# Shaping a minibinder against a NodB homology domain

A tryptophan in one of the target's helices sits just where the binder turns from helix into strand. The target is a NodB homology domain-containing protein from Eubacteriales, and the binder is a 64-residue miniprotein. All structures and binding changes here are computed by a model, not measured.

Target sequence: MLSILKKKKVHVTFFMTGGWIEQYPDDVKAIAAAGHELGNHSENHKQMSTLSSEECKKELMTPHKKVKKLTGIDMKVFRPPYGDYNDTLITTVRECGYSPIQWDVDTHDVDSNTLLRAI

Starting binder: QRIRVVWLTPYRDEAGEEIAREIASMGAYMQALVRDPDGNIYLIDVYEDDNGEIVAEVRFFPAQ

The two are predicted to dock like this:
Amino acid sequence: MLSILKKKKVHVTFFMTGGWIEQYPDDVKAIAAAGHELGNHSENHKQMSTLSSEECKKELMTPHKKVKKLTGIDMKVFRPPYGDYNDTLITTVRECGYSPIQWDVDTHDVDSNTLLRAI
Amino acid sequence: QRIRVVWLTPYRDEAGEEIAREIASMGAYMQALVRDPDGNIYLIDVYEDDNGEIVAEVRFFPAQ
């Protein structure tokens, strides 16, 4: 399953929705066992800037609990669906112990350390 | 399983396509950030299209 990733010696963070975790629990376990990072991509892949803080917390913590049950791992990184975020979402995910992650895809920025950053 | 790899940048290589196909074979509604030993970054969005085909959309950022 993960043989090409191992041969290439790549490091992967997988941002998974709750539905993906439910459909492929053996893959979630295999990813963790291979030493890759598990990340949170919300339960239902909604535009989370439209949600209340309570709704954001539910979308975050439902897949968190699924992964915790499967692997014993507490996920620490979250990628907002569609890259959609606001101050409420960011505050909420940080209160839950998460670092919110967004790709910085500015093609004029050659500093590779800015490709991923905490929002 | 039918897998279609879509590059969203002009850069392509065979190694990146192999990585994208392996990640896409793991299912739908997943995003992957990949860093290889040379410093290249692959951002891969995996989903199922209306035809039931698994799509891996890849953005490639070559090492500096």

That tryptophan is the target's W20. At the start, the binder's first helix lies against the target's N-terminal residues, while its second strand pairs with the target's H11, T13 and F15 through backbone hydrogen bonds. Its later strands reach toward the target's R79 and W103. Each variant mutates the binder and is compared with the reference, the best design so far.

## A15D and A28N

Together, A15D and A28N are predicted to be strongly deleterious. Binder A15, in the first helix, only grazes the target's K8, and loop residue A28 makes a backbone hydrogen bond to the target's W20. The variant has no reliable modelled pose, so neither polar replacement can be singled out. Both are dropped.

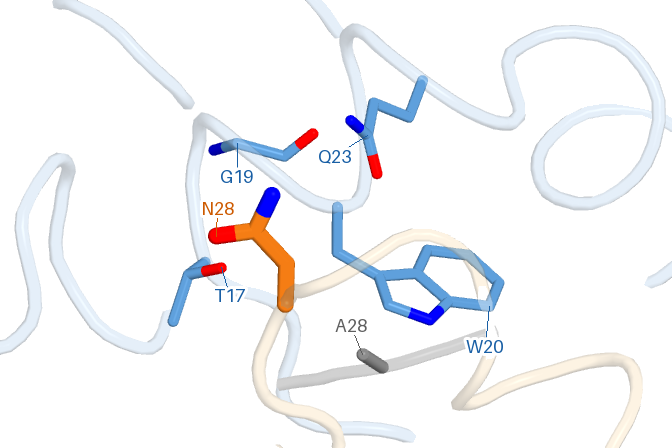
A28N near the target's T17, W20 and Q23, with the old side chain gray, the new one orange and target residues blue. The close-ups each come from a single predicted structure, whose polar contacts are dashed; only those that persist from model to model count as bonds in the text.

## E22W and R35W

Combining E22W with R35W gives a much better predicted binder. In the helix, E22 touches the target's M1 and I4 and hydrogen bonds to the L2 backbone, whereas tryptophan lies against the target's L5, V12, F14 and H36. Strand position 35 keeps its backbone pairing with the target's H11. This variant alone cannot say which tryptophan helps, and both enter the new reference.

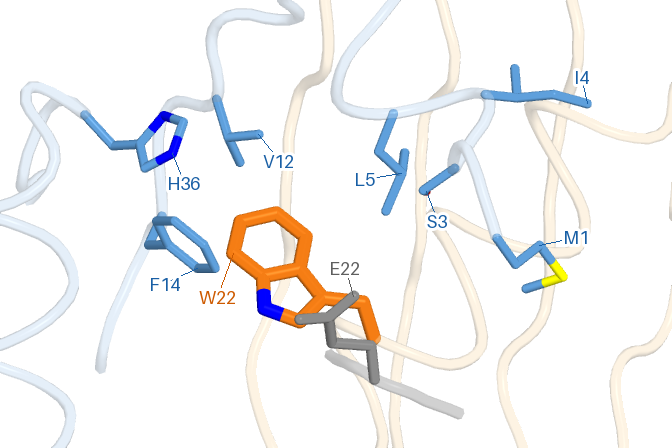
E22W with the target's M1, I4, L5, V12, F14 and H36.

## A32F

A32F is predicted to destabilize the complex severely. The alanine, in the pairing strand, only brushes target residues V12 to F14. Phenylalanine contacts the target's F14, but binder M30 loses that same partner and W22 loses the target's V12. The ring probably crowds its neighbors, and alanine stays.

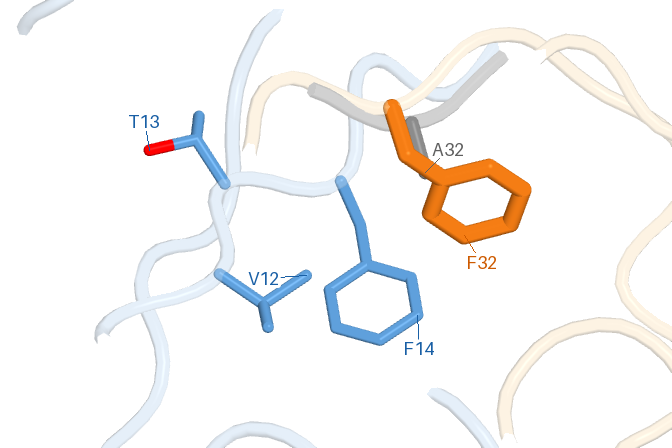
A32F beside the target's V12, T13 and F14.

## W22E

The reversion W22E is predicted to be beneficial. Glutamate gives up the tryptophan's hydrophobic contacts but hydrogen bonds to the target's S3 side chain and the backbone of S3, I4 and L5. This resembles helix capping, in which a carboxylate satisfies the free amides at the start of a helix. Binder E18 also regains a salt bridge with the target's K8.

This new reference differs from the start only by R35W, which therefore accounts for the predicted gain so far. Its unchanged backbone pairing does not explain why.

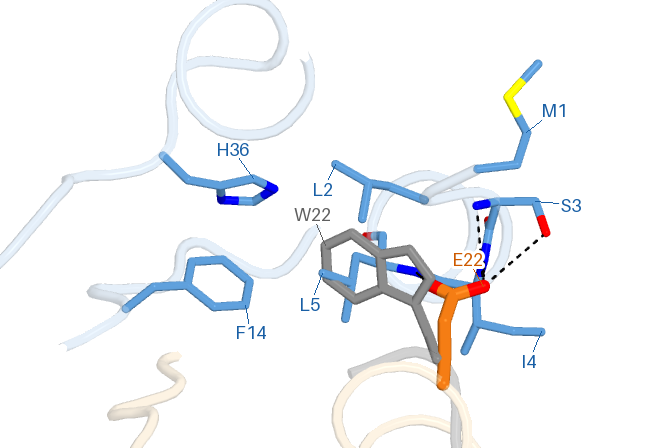
W22E with the target's L2, S3, I4, L5 and F14.

## F61Y

F61Y, in the binder's fourth strand, is predicted to be neutral. Phenylalanine touches the target's V110 and L115, while tyrosine holds only L115. The added hydroxyl finds no hydrogen bond partner, so F61 remains.

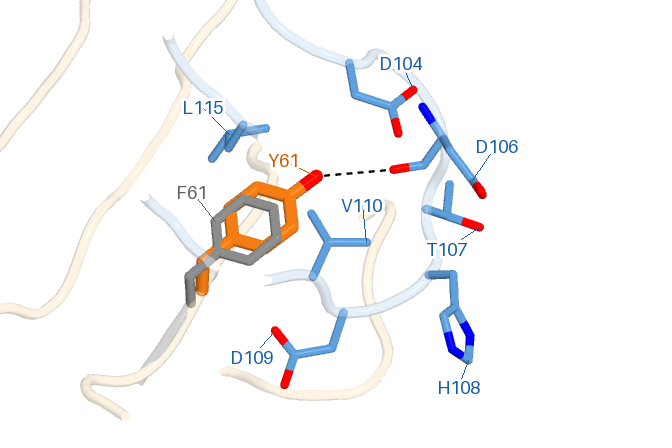
F61Y near the target's D109, V110 and L115.

## L43W

Predicted binding is essentially unchanged by L43W. From the third strand, leucine meets the target's W103, and tryptophan extends to the target's R79 and I101 as well. Binder Q31 loses its own contact with W103, which may offset the extra surface. The reference keeps leucine.

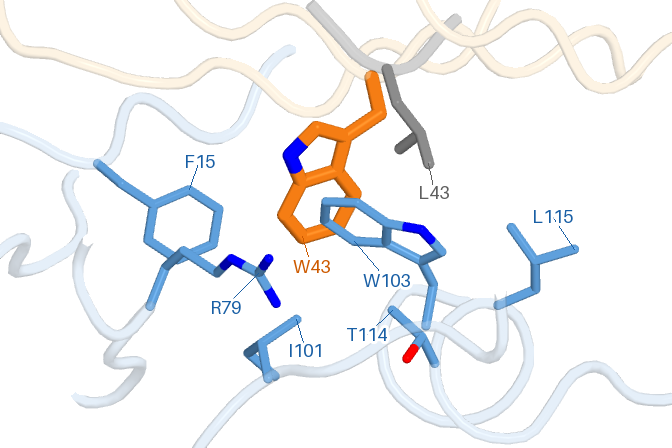
L43W among the target's R79, I101 and W103.

## F61L

F61L makes neither a better nor a poorer predicted binder. The smaller side chain trades the target's V110 and L115 for T114. An aromatic ring appears unnecessary here, but removing it brings no advantage and the mutation is set aside.

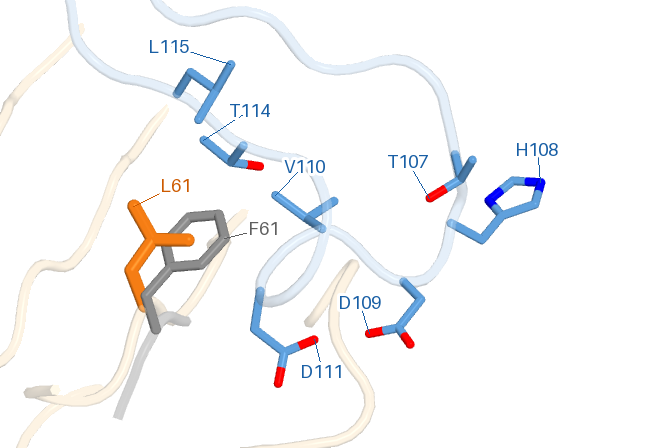
F61L with the target's V110, T114 and L115.

## L8M

The prediction for L8M is also neutral. Neither leucine nor methionine at this binder loop position makes a lasting contact with the target, so little change is to be expected. L8 is retained.

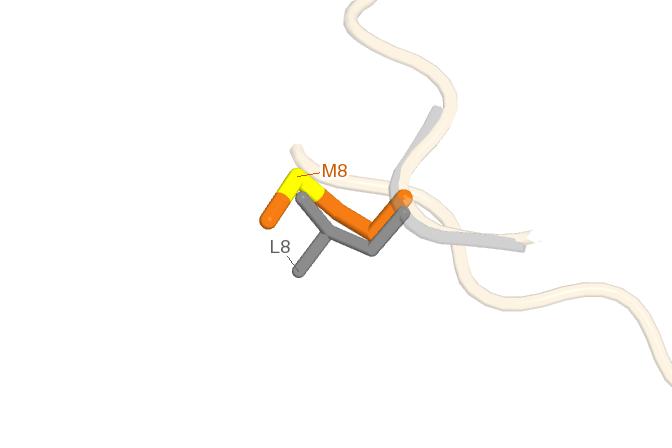
L8M, with no target residue close enough to be drawn.

## V34E

V34E is predicted to be highly deleterious. The valine projects from the pairing strand against the target's V10 and V12, and with glutamate the model cannot place the binder reliably. Burying a charge in this hydrophobic patch is the likely problem, and the variant is discarded.

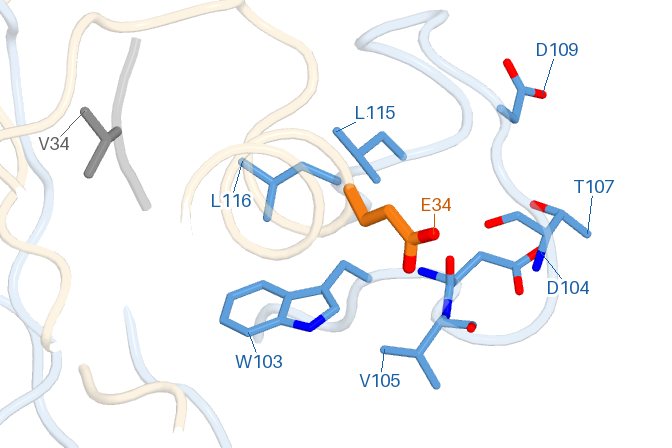
V34E laid onto the reference's pose, with target residues including W103, V105, L115 and L116.

## Q31A

Q31A is predicted to stabilize the complex. In the reference, this strand glutamine touches the target's H41 and W103 and hydrogen bonds to R79. Alanine gives those up, keeps the backbone pairing with the target's F15 and now rests against that residue. Nearby, binder M26 gains a backbone hydrogen bond to the target's W20, and Y29 reaches the target's H45.

A short side chain may let the strand settle more comfortably, outweighing the lost polar contact. This variant becomes the reference.

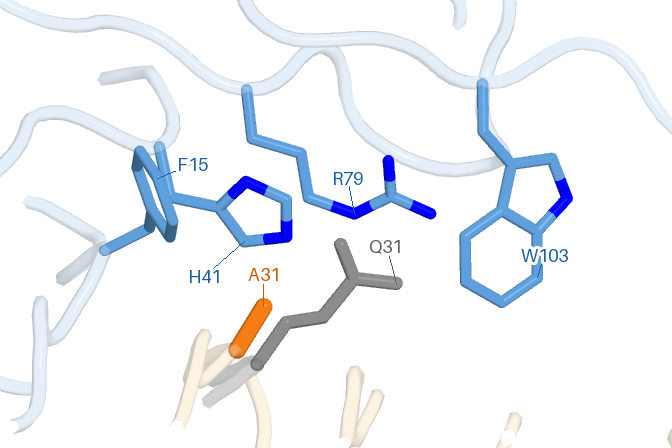
Q31A with the target's F15, H41, R79 and W103.

## R59K

R59K leaves the predicted stability about where it was. The arginine, in the fourth strand, touches the target's W103 and sits close to the like charge of the target's R79. Lysine loses the W103 contact and keeps the charge pairing. It is not adopted.

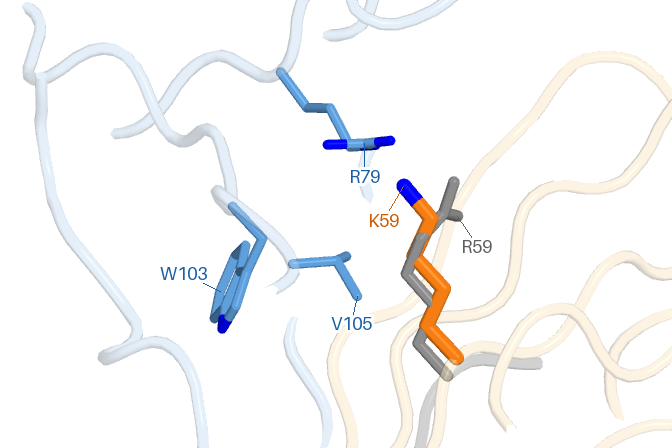
R59K near the target's R79, W103 and V105.

## Y29N and A31V

With Y29N and A31V, the design is a poorer predicted binder. Y29, in the pairing strand, makes a backbone hydrogen bond to the target's T17 and touches H45, and asparagine keeps neither. Valine preserves the pairing with the target's F15 and adds contacts with H41 and W103, while binder M26 loses its bond to the target's W20. Either the lost ring or the added bulk could be responsible, and neither mutation is kept.

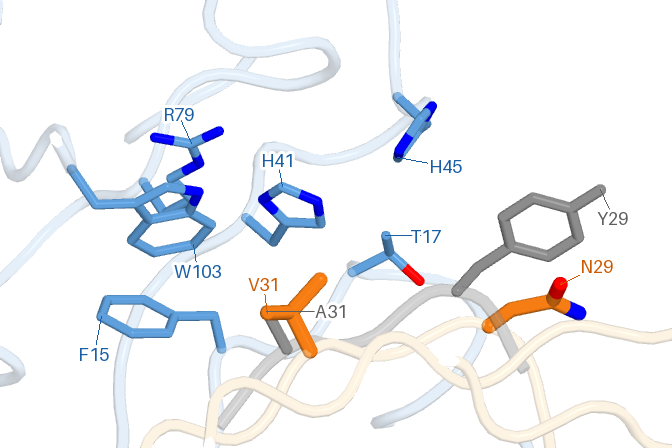
A31V and Y29N with the target's F15, T17, H41, H45 and W103.

## A15P and R59M

The pair A15P and R59M is predicted to be neutral. Proline maintains the alanine's contact with the target's K8. Methionine removes the positive charge near the target's R79 and lies against W103 and V105. That sounds favorable, but the combination shows no net gain, and the reference stands.

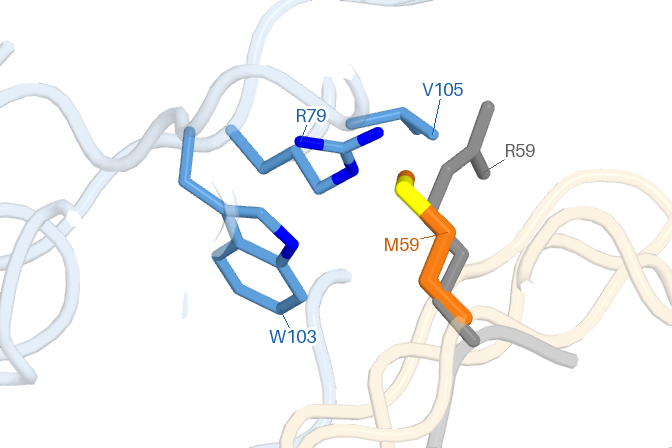
R59M beside the target's R79, W103 and V105.

## V34E with A31 in place

On the current reference, V34E is again predicted to destabilize the complex severely. The valine's contacts with the target's V10 and V12 give way to a model with no dependable pose. Seeing this in both backgrounds supports the inference that the patch rejects a carboxylate. Valine stays.

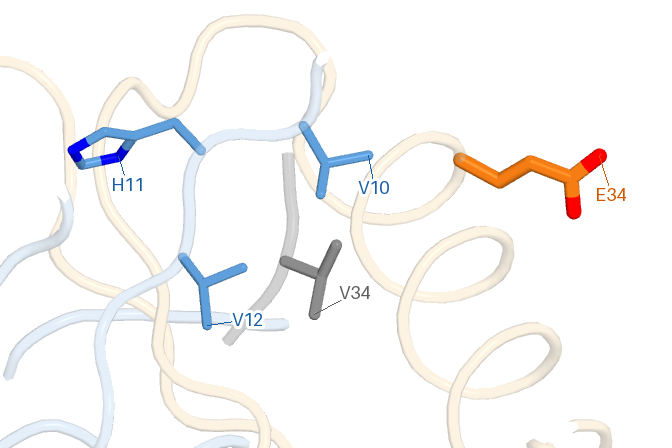
V34E laid onto the reference's pose, next to the target's V10, H11 and V12.

## I19F and A31E

I19F together with A31E is predicted to be deleterious. In the helix, phenylalanine adds the target's I4 and V10 to the isoleucine's L5 and K8 contacts. Glutamate gains a hydrogen bond to the target's H41 and a salt bridge with R79. However, binder A15 and E18 both lose the target's K8, including E18's salt bridge.

The ring may displace the helix, or glutamate may be too costly to bury. The variant cannot separate these explanations and is dropped.

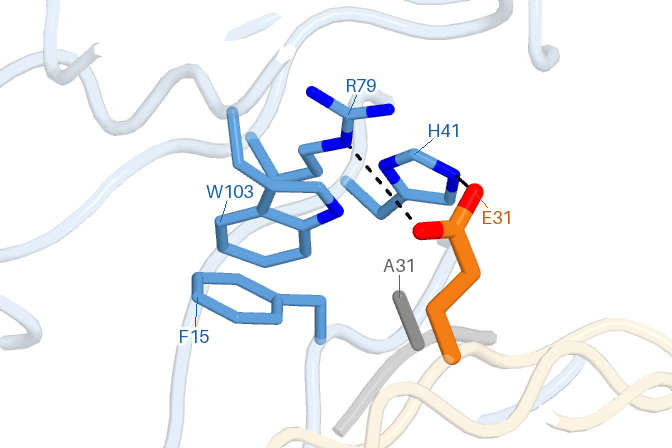
A31E with the target's F15, H41 and R79.

## R59T

R59T has no appreciable effect on predicted binding. Threonine keeps the contact with the target's W103, adds V105 and removes the charge beside R79. Since lysine is neutral too, the apparent repulsion seems to matter little. Arginine remains.

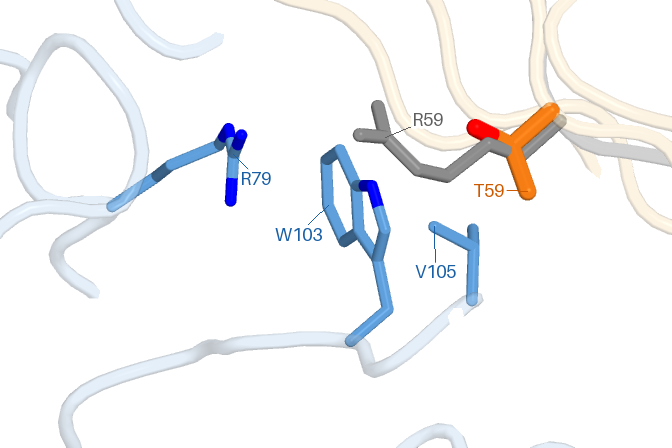
R59T near the target's R79, W103 and V105.

## G27K and A31I

G27K and A31I together yield a far poorer predicted binder. The loop glycine makes a backbone hydrogen bond to the target's W20, whereas lysine only skims the target's Y24. Isoleucine keeps the pairing with the target's F15 and reaches H41 and W103. Binder M26 and Y29 lose their backbone bonds to the target's W20 and T17, respectively.

The turn may need glycine's flexibility, or the branched side chain may push the strand away. Both mutations are discarded.

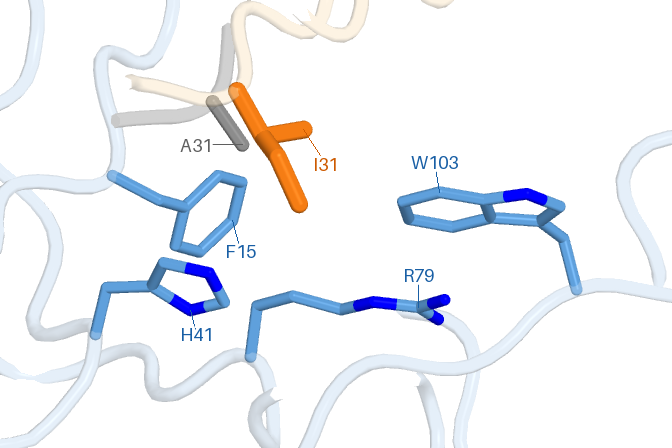
A31I among the target's F15, H41, R79 and W103.

## V34I

V34I is predicted to be neutral. Isoleucine meets the same target residues as valine, V10 and V12. Unlike glutamate, it preserves the hydrophobic character, which probably explains why it is tolerated. The reference is unchanged.

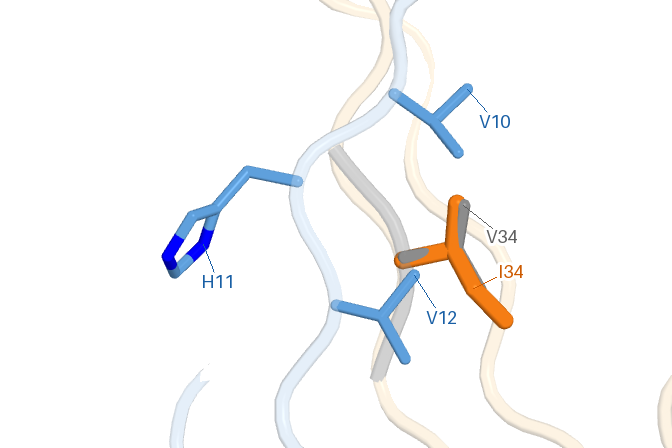
V34I against the target's V10, H11 and V12.

## The final design

The best design carries R35W and Q31A. It is a far better predicted binder than the start, with a confidently modelled interface.

Final binder: QRIRVVWLTPYRDEAGEEIAREIASMGAYMAALVWDPDGNIYLIDVYEDDNGEIVAEVRFFPAQ

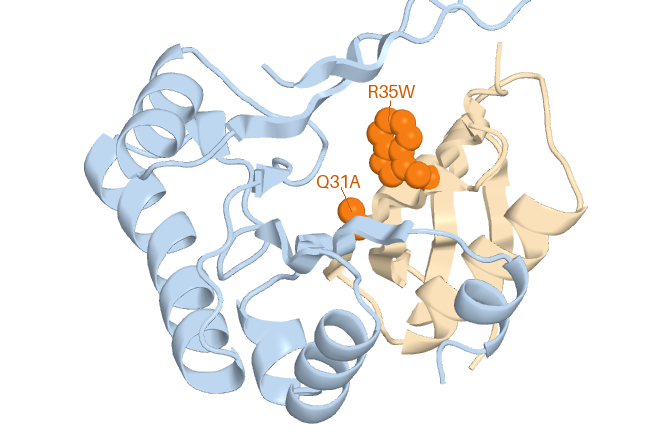
The final complex, with the target pale blue, the binder pale orange and side chains that differ from the start as orange spheres.

## What this target wants

The predictions favor a binder strand that pairs with the target's H11, T13 and F15 through positions 35, 33 and 31. Along it, they prefer alanine to glutamine at 31, alanine to phenylalanine at 32, valine or isoleucine at 34, and tryptophan to arginine at 35.

In the helix, they favor glutamate at 22 to cap the target's N-terminal helix, and the best model has E18 paired with the target's K8. Hydrophobic binder residues I19, I23, M26 and M30 cover the target's L5, F14 and W20 between them, while the backbone of M26 and G27 hydrogen bonds to W20. Binder positions 43, 59 and 61 tolerate the replacements tried, with no predicted gain.

The clearest things to avoid are a negative charge at 34 and a large ring at 32. Enlarging A31 or altering positions 27 to 29 also looks risky, though those changes only appear in combinations.